Designing a nanobody against shikimate kinase

The target is shikimate kinase from Paenibacillus oryzisoli, and the binder is a nanobody of 121 residues. Every structure and binding effect described here is a prediction, and none has been measured.

Target sequence: MNIVLIGMSGAGKSTLGVLLAKALGMDFVDTDIVIQKREGKLLQEIIDHDGIERFLAIEESTVSELQLKDCVISTGGSVIYSDKAMNILQQHGQIIYLHVPYEEIQRRLINVTTRGIVIKKGNTLKDVYEERVPLYTKFSDITIDCSNKDIEQCISEMIKKVQGRH

Starting nanobody: QVQLQESGGGLVQAGGSLRLSCAASGRSVRFLKLGWYRQAPGKERELVATIFFSGITNYADSVRGRFTIARDNAKNTVYLQMNSLNPEDTAVYYCNARDINILLFTGVDYWGQGTQVTVSS

Predicted starting complex, target first:
């Protein structure tokens, strides 16, 4: 049974995912890395050269072809646009939505993009956030907000919720 | 590049209905944020309605409940169904498409040339 992390870029999927996998003695896979290895390109190169439609098709096929057991899977923020990919992930695991409030996502992403990518301050990120939150909620089995918790508290809560509802 | 062509404008009596169409070319509308804006003479262009590629919509308060935005990906077209029209809806209506980079969260806007809607009392 896999554990799948979904959420916005900047939610901490890969960081918390690695630590969760370590705590549970599971493998860890980041689907963005799998995509990059299969395509021989960085994600940005795929979008720049082939466009968003082709990128989303590659993401769908990559996720749909995963054959993983007892794995923590960190997904890209756009995976929820594919019903096919999400249905396959749900069949083989529990879906955790890592919820982070918009203002904190904005703060985290501005910090990252200052080092190499520019995000315009404005409505585009908020528009995407507001579109995606209902989709993350729709596909998730569990929602966790770690924005005001240390990492140890977040991992403990994730373990508790995955191993049982109380 | 995205080219947008509006149609369906015209003269209609108050209480009537119109359906605007915006045909896109150059790219599929499937992954674009689509919208309708309007501009009355002497006023600034204002938002009427938007629809995201997920289907989530947003409406200006002045049109909520009367107007409906919809997309048809197979026809590469976005529509605005306008019901219960009143003279205050008189404006040039513009189709908008925003191409959003989902990694950088930047956007490029494309605009149509507009179609006139006139609502008589």

Residues are numbered sequentially along each chain, not by an antibody scheme. The starting design sits on a mostly helical surface. In CDR1, Phe31 rests on target Ile52, Glu53 and Leu56, while Lys33 forms a salt bridge with target Asp127. In CDR2, Phe52, Phe53, Ser54 and Ile56 gather around target Glu131. CDR3 lays Ile102, Leu103 and Leu104 along the target's stretch from Leu43 to Phe55, and sets Phe105 among target Met8, Leu109, Leu125 and Val128. Each variant is made from, and compared with, the best design so far, called the parent sequence.

1. Would you expect Phe52Ile with Phe53Trp to improve, impair or maintain binding? The pair likely impairs it greatly. In the parent sequence, Phe52 lies against target Asp127 and Glu131, and Phe53 against target Tyr81 and Glu131. The variant has no reliable modelled pose. Losing one flat ring or enlarging the other could spoil the fit, but the two effects cannot be separated here.

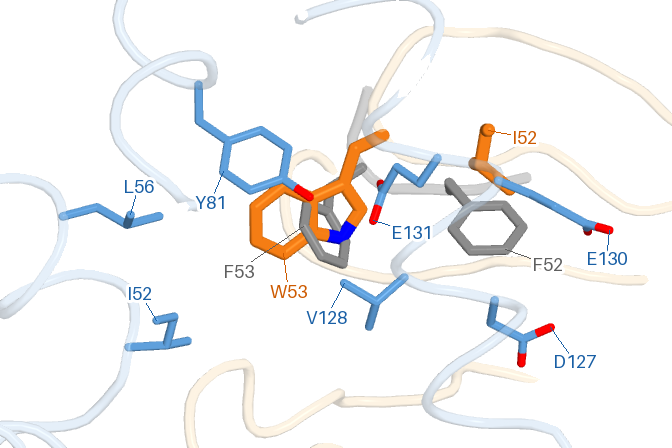
Binder swaps Phe52Ile and Phe53Trp near target Tyr81, Asp127 and Glu131, with old side chains in gray, new ones in orange and target residues in blue. Throughout, dashed lines are the polar contacts of just the one model drawn; only those that persist from model to model count as bonds in the text.

2. Do Asn101Gln and Leu104Phe improve complementarity with the target? No, predicted binding worsens sharply. Asn101 only grazes target Gln44 and Ile47 in the parent sequence, and Leu104 leans on Gln44. Both replacements are larger, but the variant cannot be placed with confidence, so there are no new contacts to explain the loss.

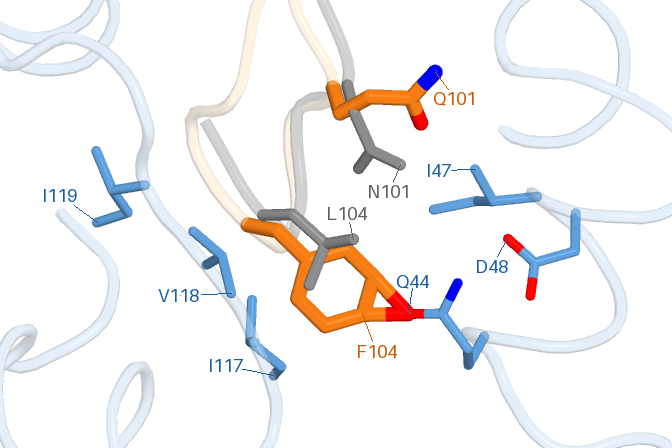
Binder swaps Asn101Gln and Leu104Phe near target Gln44, Ile47 and Asp48.

3. Does the variant with Ser54Pro and Phe105Leu retain, exceed or fall short of the parent sequence's binding? It is predicted to fall far short, and its position on the target is uncertain. Ser54 hydrogen-bonds to target Glu131 through its backbone and side chain, whereas proline has neither an amide hydrogen nor a hydroxyl. Leucine may also leave a gap in the target's hydrophobic pocket around Phe105. Either swap could be responsible.

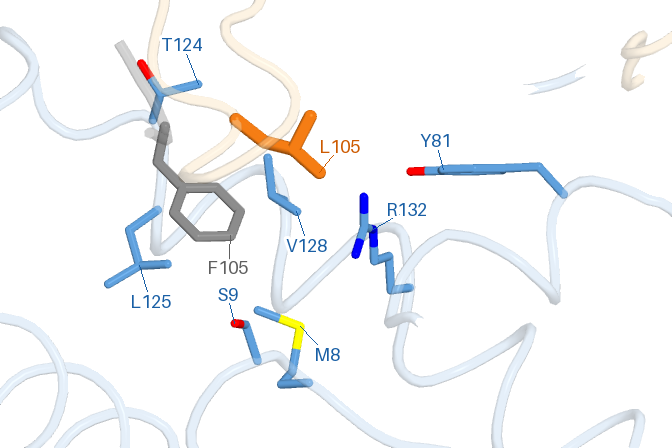
Binder swap Phe105Leu among target Met8, Leu125 and Val128.

4. Does Phe52Leu favour binding or disfavour it? The prediction strongly disfavours it, and no convincing pose emerges. This swap comes alone, so the loss belongs to binder position 52. Leucine is still hydrophobic, which suggests that the ring's breadth and flatness matter where it lies across target Asp127 and Glu131.

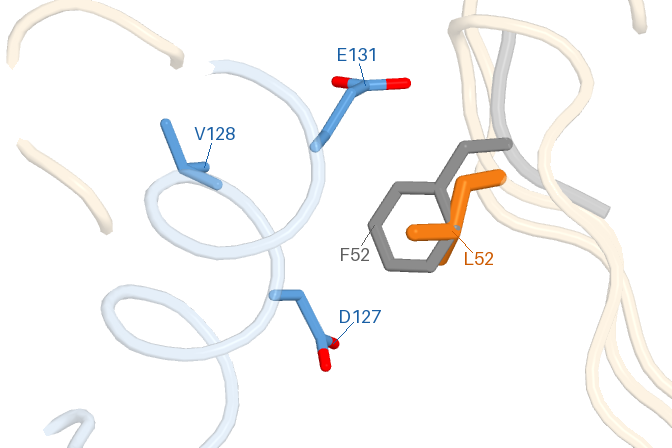
Binder swap Phe52Leu beside target Asp127, Val128 and Glu131.

5. What is your estimate for Lys33Phe with Ser54Thr? Binding is likely impaired, and the variant has no trustworthy pose. Phenylalanine cannot reproduce the salt bridge from Lys33 to target Asp127, while threonine keeps a hydroxyl for target Glu131 but adds a methyl group. The lost charge is a plausible cause, though the pairing leaves that open.

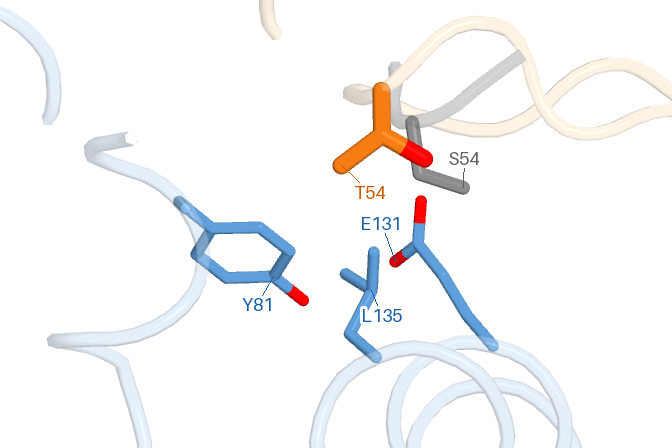
Binder swap Ser54Thr near target Tyr81, Glu131 and Leu135.

6. Does Leu104Phe alone make for a better fit? No, predicted binding is about unchanged, and the parent sequence stays. The ring rests on target Gln44 just as leucine does, so extra hydrophobic bulk seems to add little. This also points to Asn101Gln, alone or in combination, as the source of the loss in variant 2.

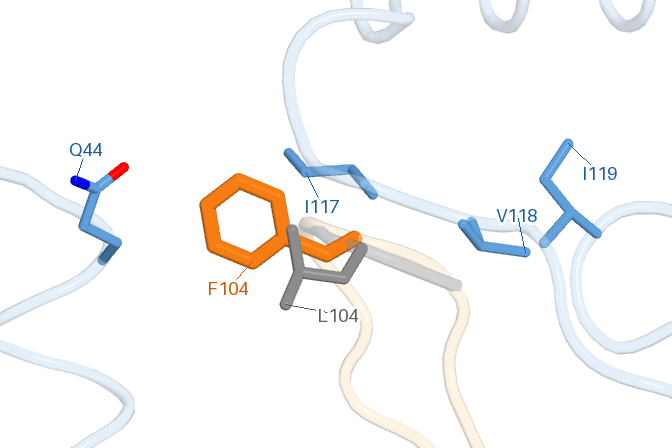
Binder swap Leu104Phe near target Gln44, Ile117 and Ile119.

7. How does a variant carrying Ser54Val and Leu104Val compare with the parent sequence? It roughly retains the predicted binding and is not carried forward. Val54 gives up serine's side-chain hydrogen bond to target Glu131, but keeps the backbone bond and packs against target Tyr81 and Glu131. Val104 only brushes target Gln44 and Ile119, while binder Phe52 gains contact with target Val128. Gains and losses may cancel, but the hydroxyl at position 54 appears dispensable in this setting.

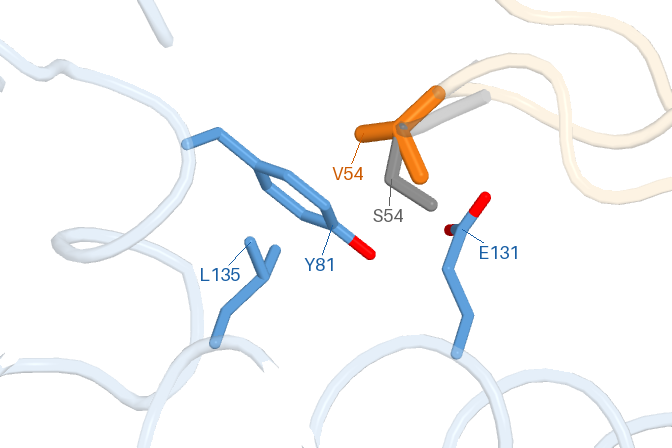
Binder swap Ser54Val beside target Tyr81 and Glu131.

8. Does Leu104Arg favour or disfavour binding? It favours it in the prediction, and this variant becomes the parent sequence. Arginine keeps leucine's contact with target Gln44, adds one with Ile117 and forms a salt bridge with Asp48. Elsewhere, binder Phe53 gains target Ile52, and binder Ile102 gains target Ile47. Arginine probably suits the site because its long stem can pack while its charged tip reaches an acid, which leucine, phenylalanine and valine cannot pair with.

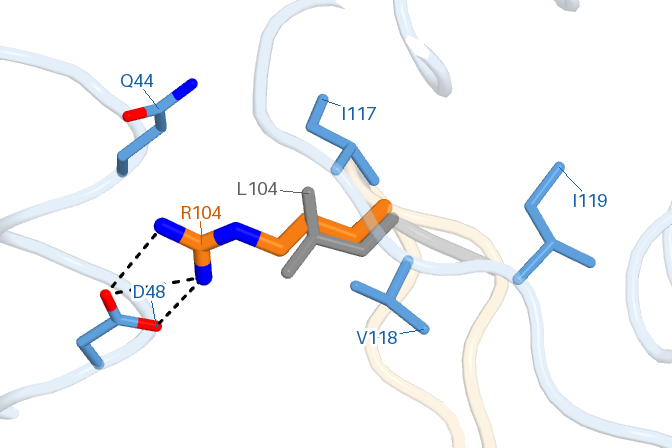
Binder swap Leu104Arg near target Gln44, Asp48 and Ile117.

9. Will Val29Ile with Leu103Ile improve, impair or maintain binding? The pair likely improves it, and both swaps are carried forward. Binder position 29 has no lasting target contact before or after. Leu103 touches target Leu43, Gln44 and Ile47, whereas Ile103 trades Leu43 for Phe55. Binder Ser54 also picks up target Tyr81. Isoleucine's branching may fit this hydrophobic patch better, but an indirect effect of Ile29 on CDR1 cannot be excluded.

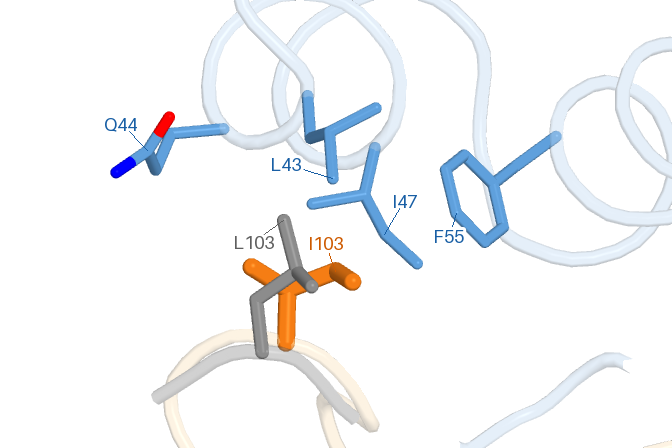
Binder swap Leu103Ile among target Leu43, Gln44, Ile47 and Phe55.

10. Does Arg104Leu improve complementarity at the interface? No, computed binding worsens greatly, so arginine stays. Leucine still lies on target Gln44, but the salt bridge to Asp48 disappears, and binder Ile103 loses target Phe55. Together with variant 8, this suggests that the charge pair contributes directly and may also steady the neighbouring part of CDR3.

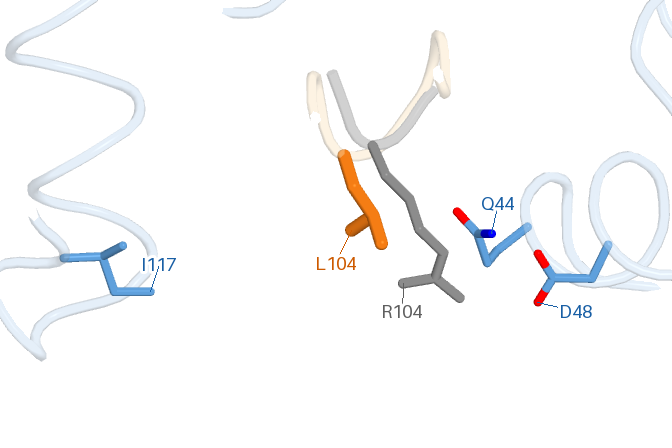
Binder swap Arg104Leu near target Gln44, Asp48 and Ile117.

11. With Phe31Tyr and Lys33Arg, is the parent sequence's binding retained, exceeded or missed? It is predicted to be exceeded, and both swaps enter the parent sequence. Tyr31 covers the same target residues as phenylalanine, namely Ile52, Glu53 and Leu56. Arg33, like lysine, packs against target Asp127 and forms a salt bridge with it. Binder Phe53 gains target Leu56, while binder Arg30 loses a salt bridge to target Glu53. These contacts do not clearly explain the gain, and neither swap can be credited alone.

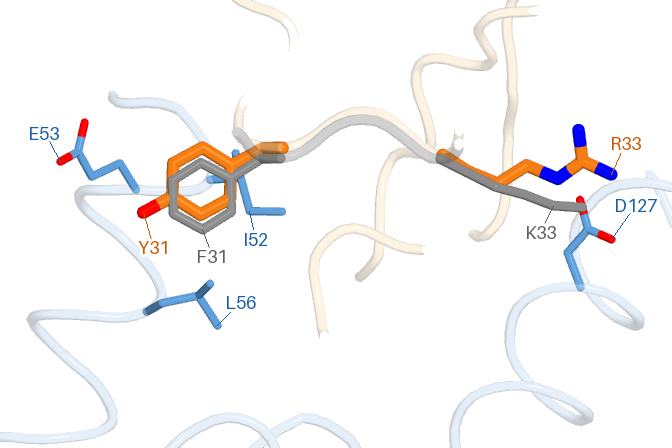
Binder swaps Phe31Tyr and Lys33Arg near target Ile52, Glu53, Leu56 and Asp127.

12. Do Tyr31Val and Arg33Gln work for binding or against it? They are predicted to work heavily against it. The short Val31 keeps target Ile52 and Glu53 but no longer reaches Leu56, and the neutral Gln33 hardly meets target Asp127. Binder Asn101 loses a hydrogen bond to target Asp48, and binder Ile103 loses target Phe55. The return of the salt bridge from binder Arg30 to target Glu53 does not compensate. The missing ring, the missing charge or both may loosen the wider interface.

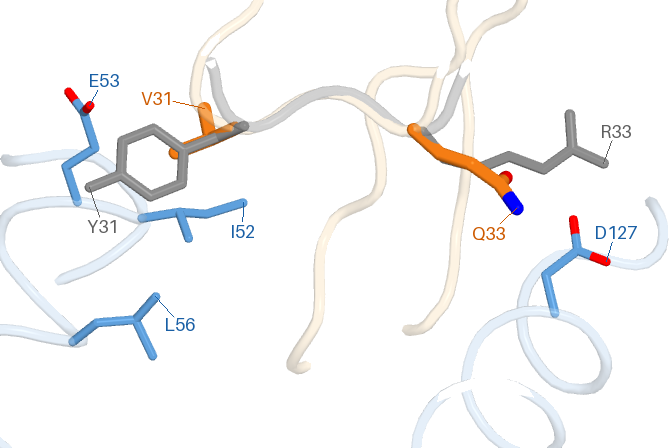
Binder swaps Tyr31Val and Arg33Gln near target Ile52, Glu53, Leu56 and Asp127.

13. What would you estimate for Arg98Glu? It likely impairs binding severely. In the parent sequence, Arg98 of CDR3 joins Arg33 in pairing with target Asp127. Glutamate instead hydrogen-bonds to target Thr124, while binder Phe52 gains target Val128 and binder Phe53 loses target Leu56. The new bond seems a poor exchange for the salt bridge, and a negative charge near Asp127 may add repulsion.

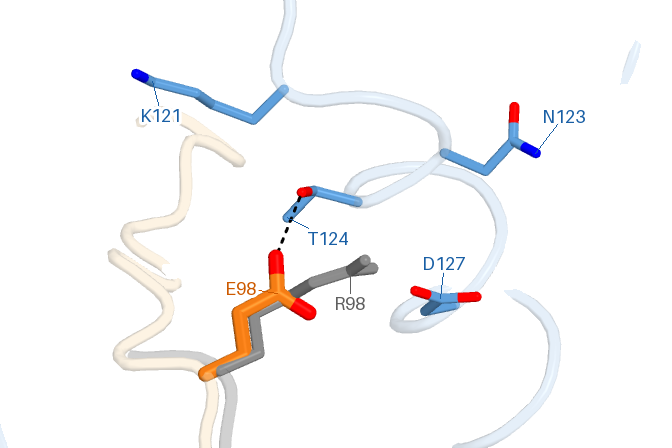
Binder swap Arg98Glu near target Thr124 and Asp127.

14. Does Phe52Gln complement the target better? No, modelled binding worsens. Glutamine keeps the ring's contact with target Glu131 and replaces its packing on Asp127 with a hydrogen bond to that residue's backbone. Binder Ser54 also gains a backbone hydrogen bond to Glu131. As with leucine in variant 4, the likely cost is the lost aromatic surface, which these polar contacts do not repay.

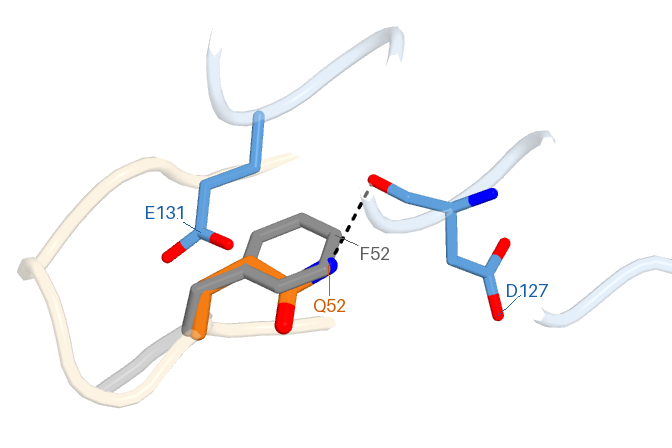
Binder swap Phe52Gln beside target Asp127 and Glu131.

15. Does the Arg98His variant match, exceed or fall short of the parent sequence? Its predicted binding falls far short. Histidine, shorter and mostly uncharged at neutral pH, hydrogen-bonds to target Thr124 in place of the salt bridge to Asp127. Binder Ile56 also loses target Leu135. Since histidine and glutamate both fare so poorly, repulsion alone cannot be the explanation, and the lost salt bridge is the likelier common cause.

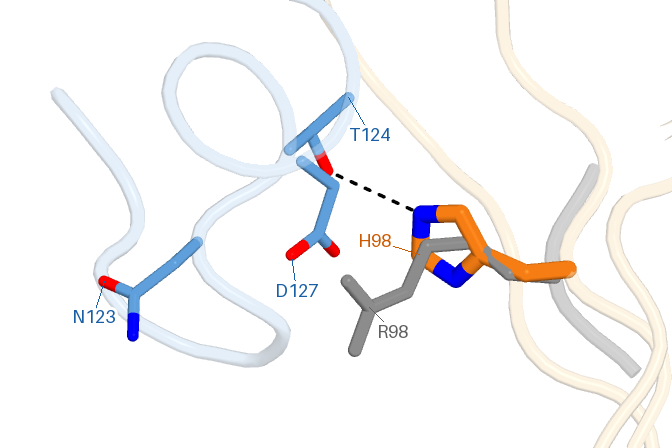
Binder swap Arg98His near target Thr124 and Asp127.

The best design overall is variant 11, which carries Val29Ile, Phe31Tyr, Lys33Arg, Leu103Ile and Leu104Arg. Its predicted binding is far better than that of the starting design, and its interface is modelled with confidence.

Final nanobody: QVQLQESGGGLVQAGGSLRLSCAASGRSIRYLRLGWYRQAPGKERELVATIFFSGITNYADSVRGRFTIARDNAKNTVYLQMNSLNPEDTAVYYCNARDINIIRFTGVDYWGQGTQVTVSS

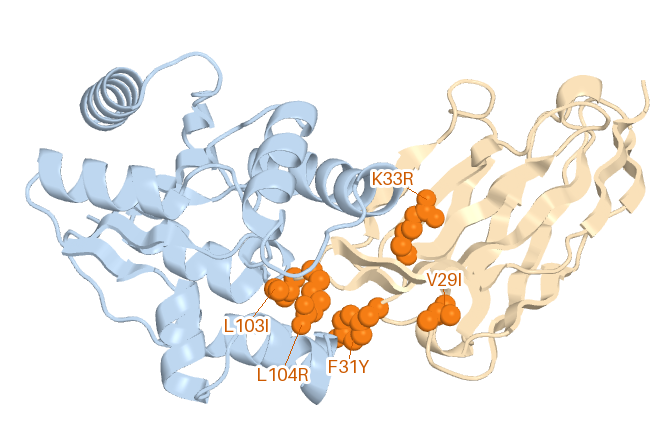
The whole final complex, with the target in pale blue, the binder in pale orange and side chains that differ from the start as orange spheres.

For this target, the predictions favour long, positively charged side chains facing its acids. Arginine at binder position 104 pairs with target Asp48, and arginine at 98 with target Asp127, each supported by single swaps. A positive charge at binder position 33 also seems to suit Asp127, though it is only ever changed alongside another residue.

They also favour phenylalanine at binder position 52, across target Asp127 and Glu131. Less directly, they support rings at binder positions 31 and 53 over the target's Ile52 and Leu56, and at 105 in the pocket by target Met8 and Leu125. Isoleucines at binder positions 102 and 103 cover target Ile47 and Phe55 in the best model, while position 54 appears to accept serine or valine.

The changes to avoid, by these predictions, are removing the positive charges that face target Asp48 and Asp127, replacing the ring at binder position 52 with an aliphatic or polar side chain, and probably lengthening binder Asn101. A new hydrogen bond here is not expected to make up for a lost salt bridge or a well-seated ring.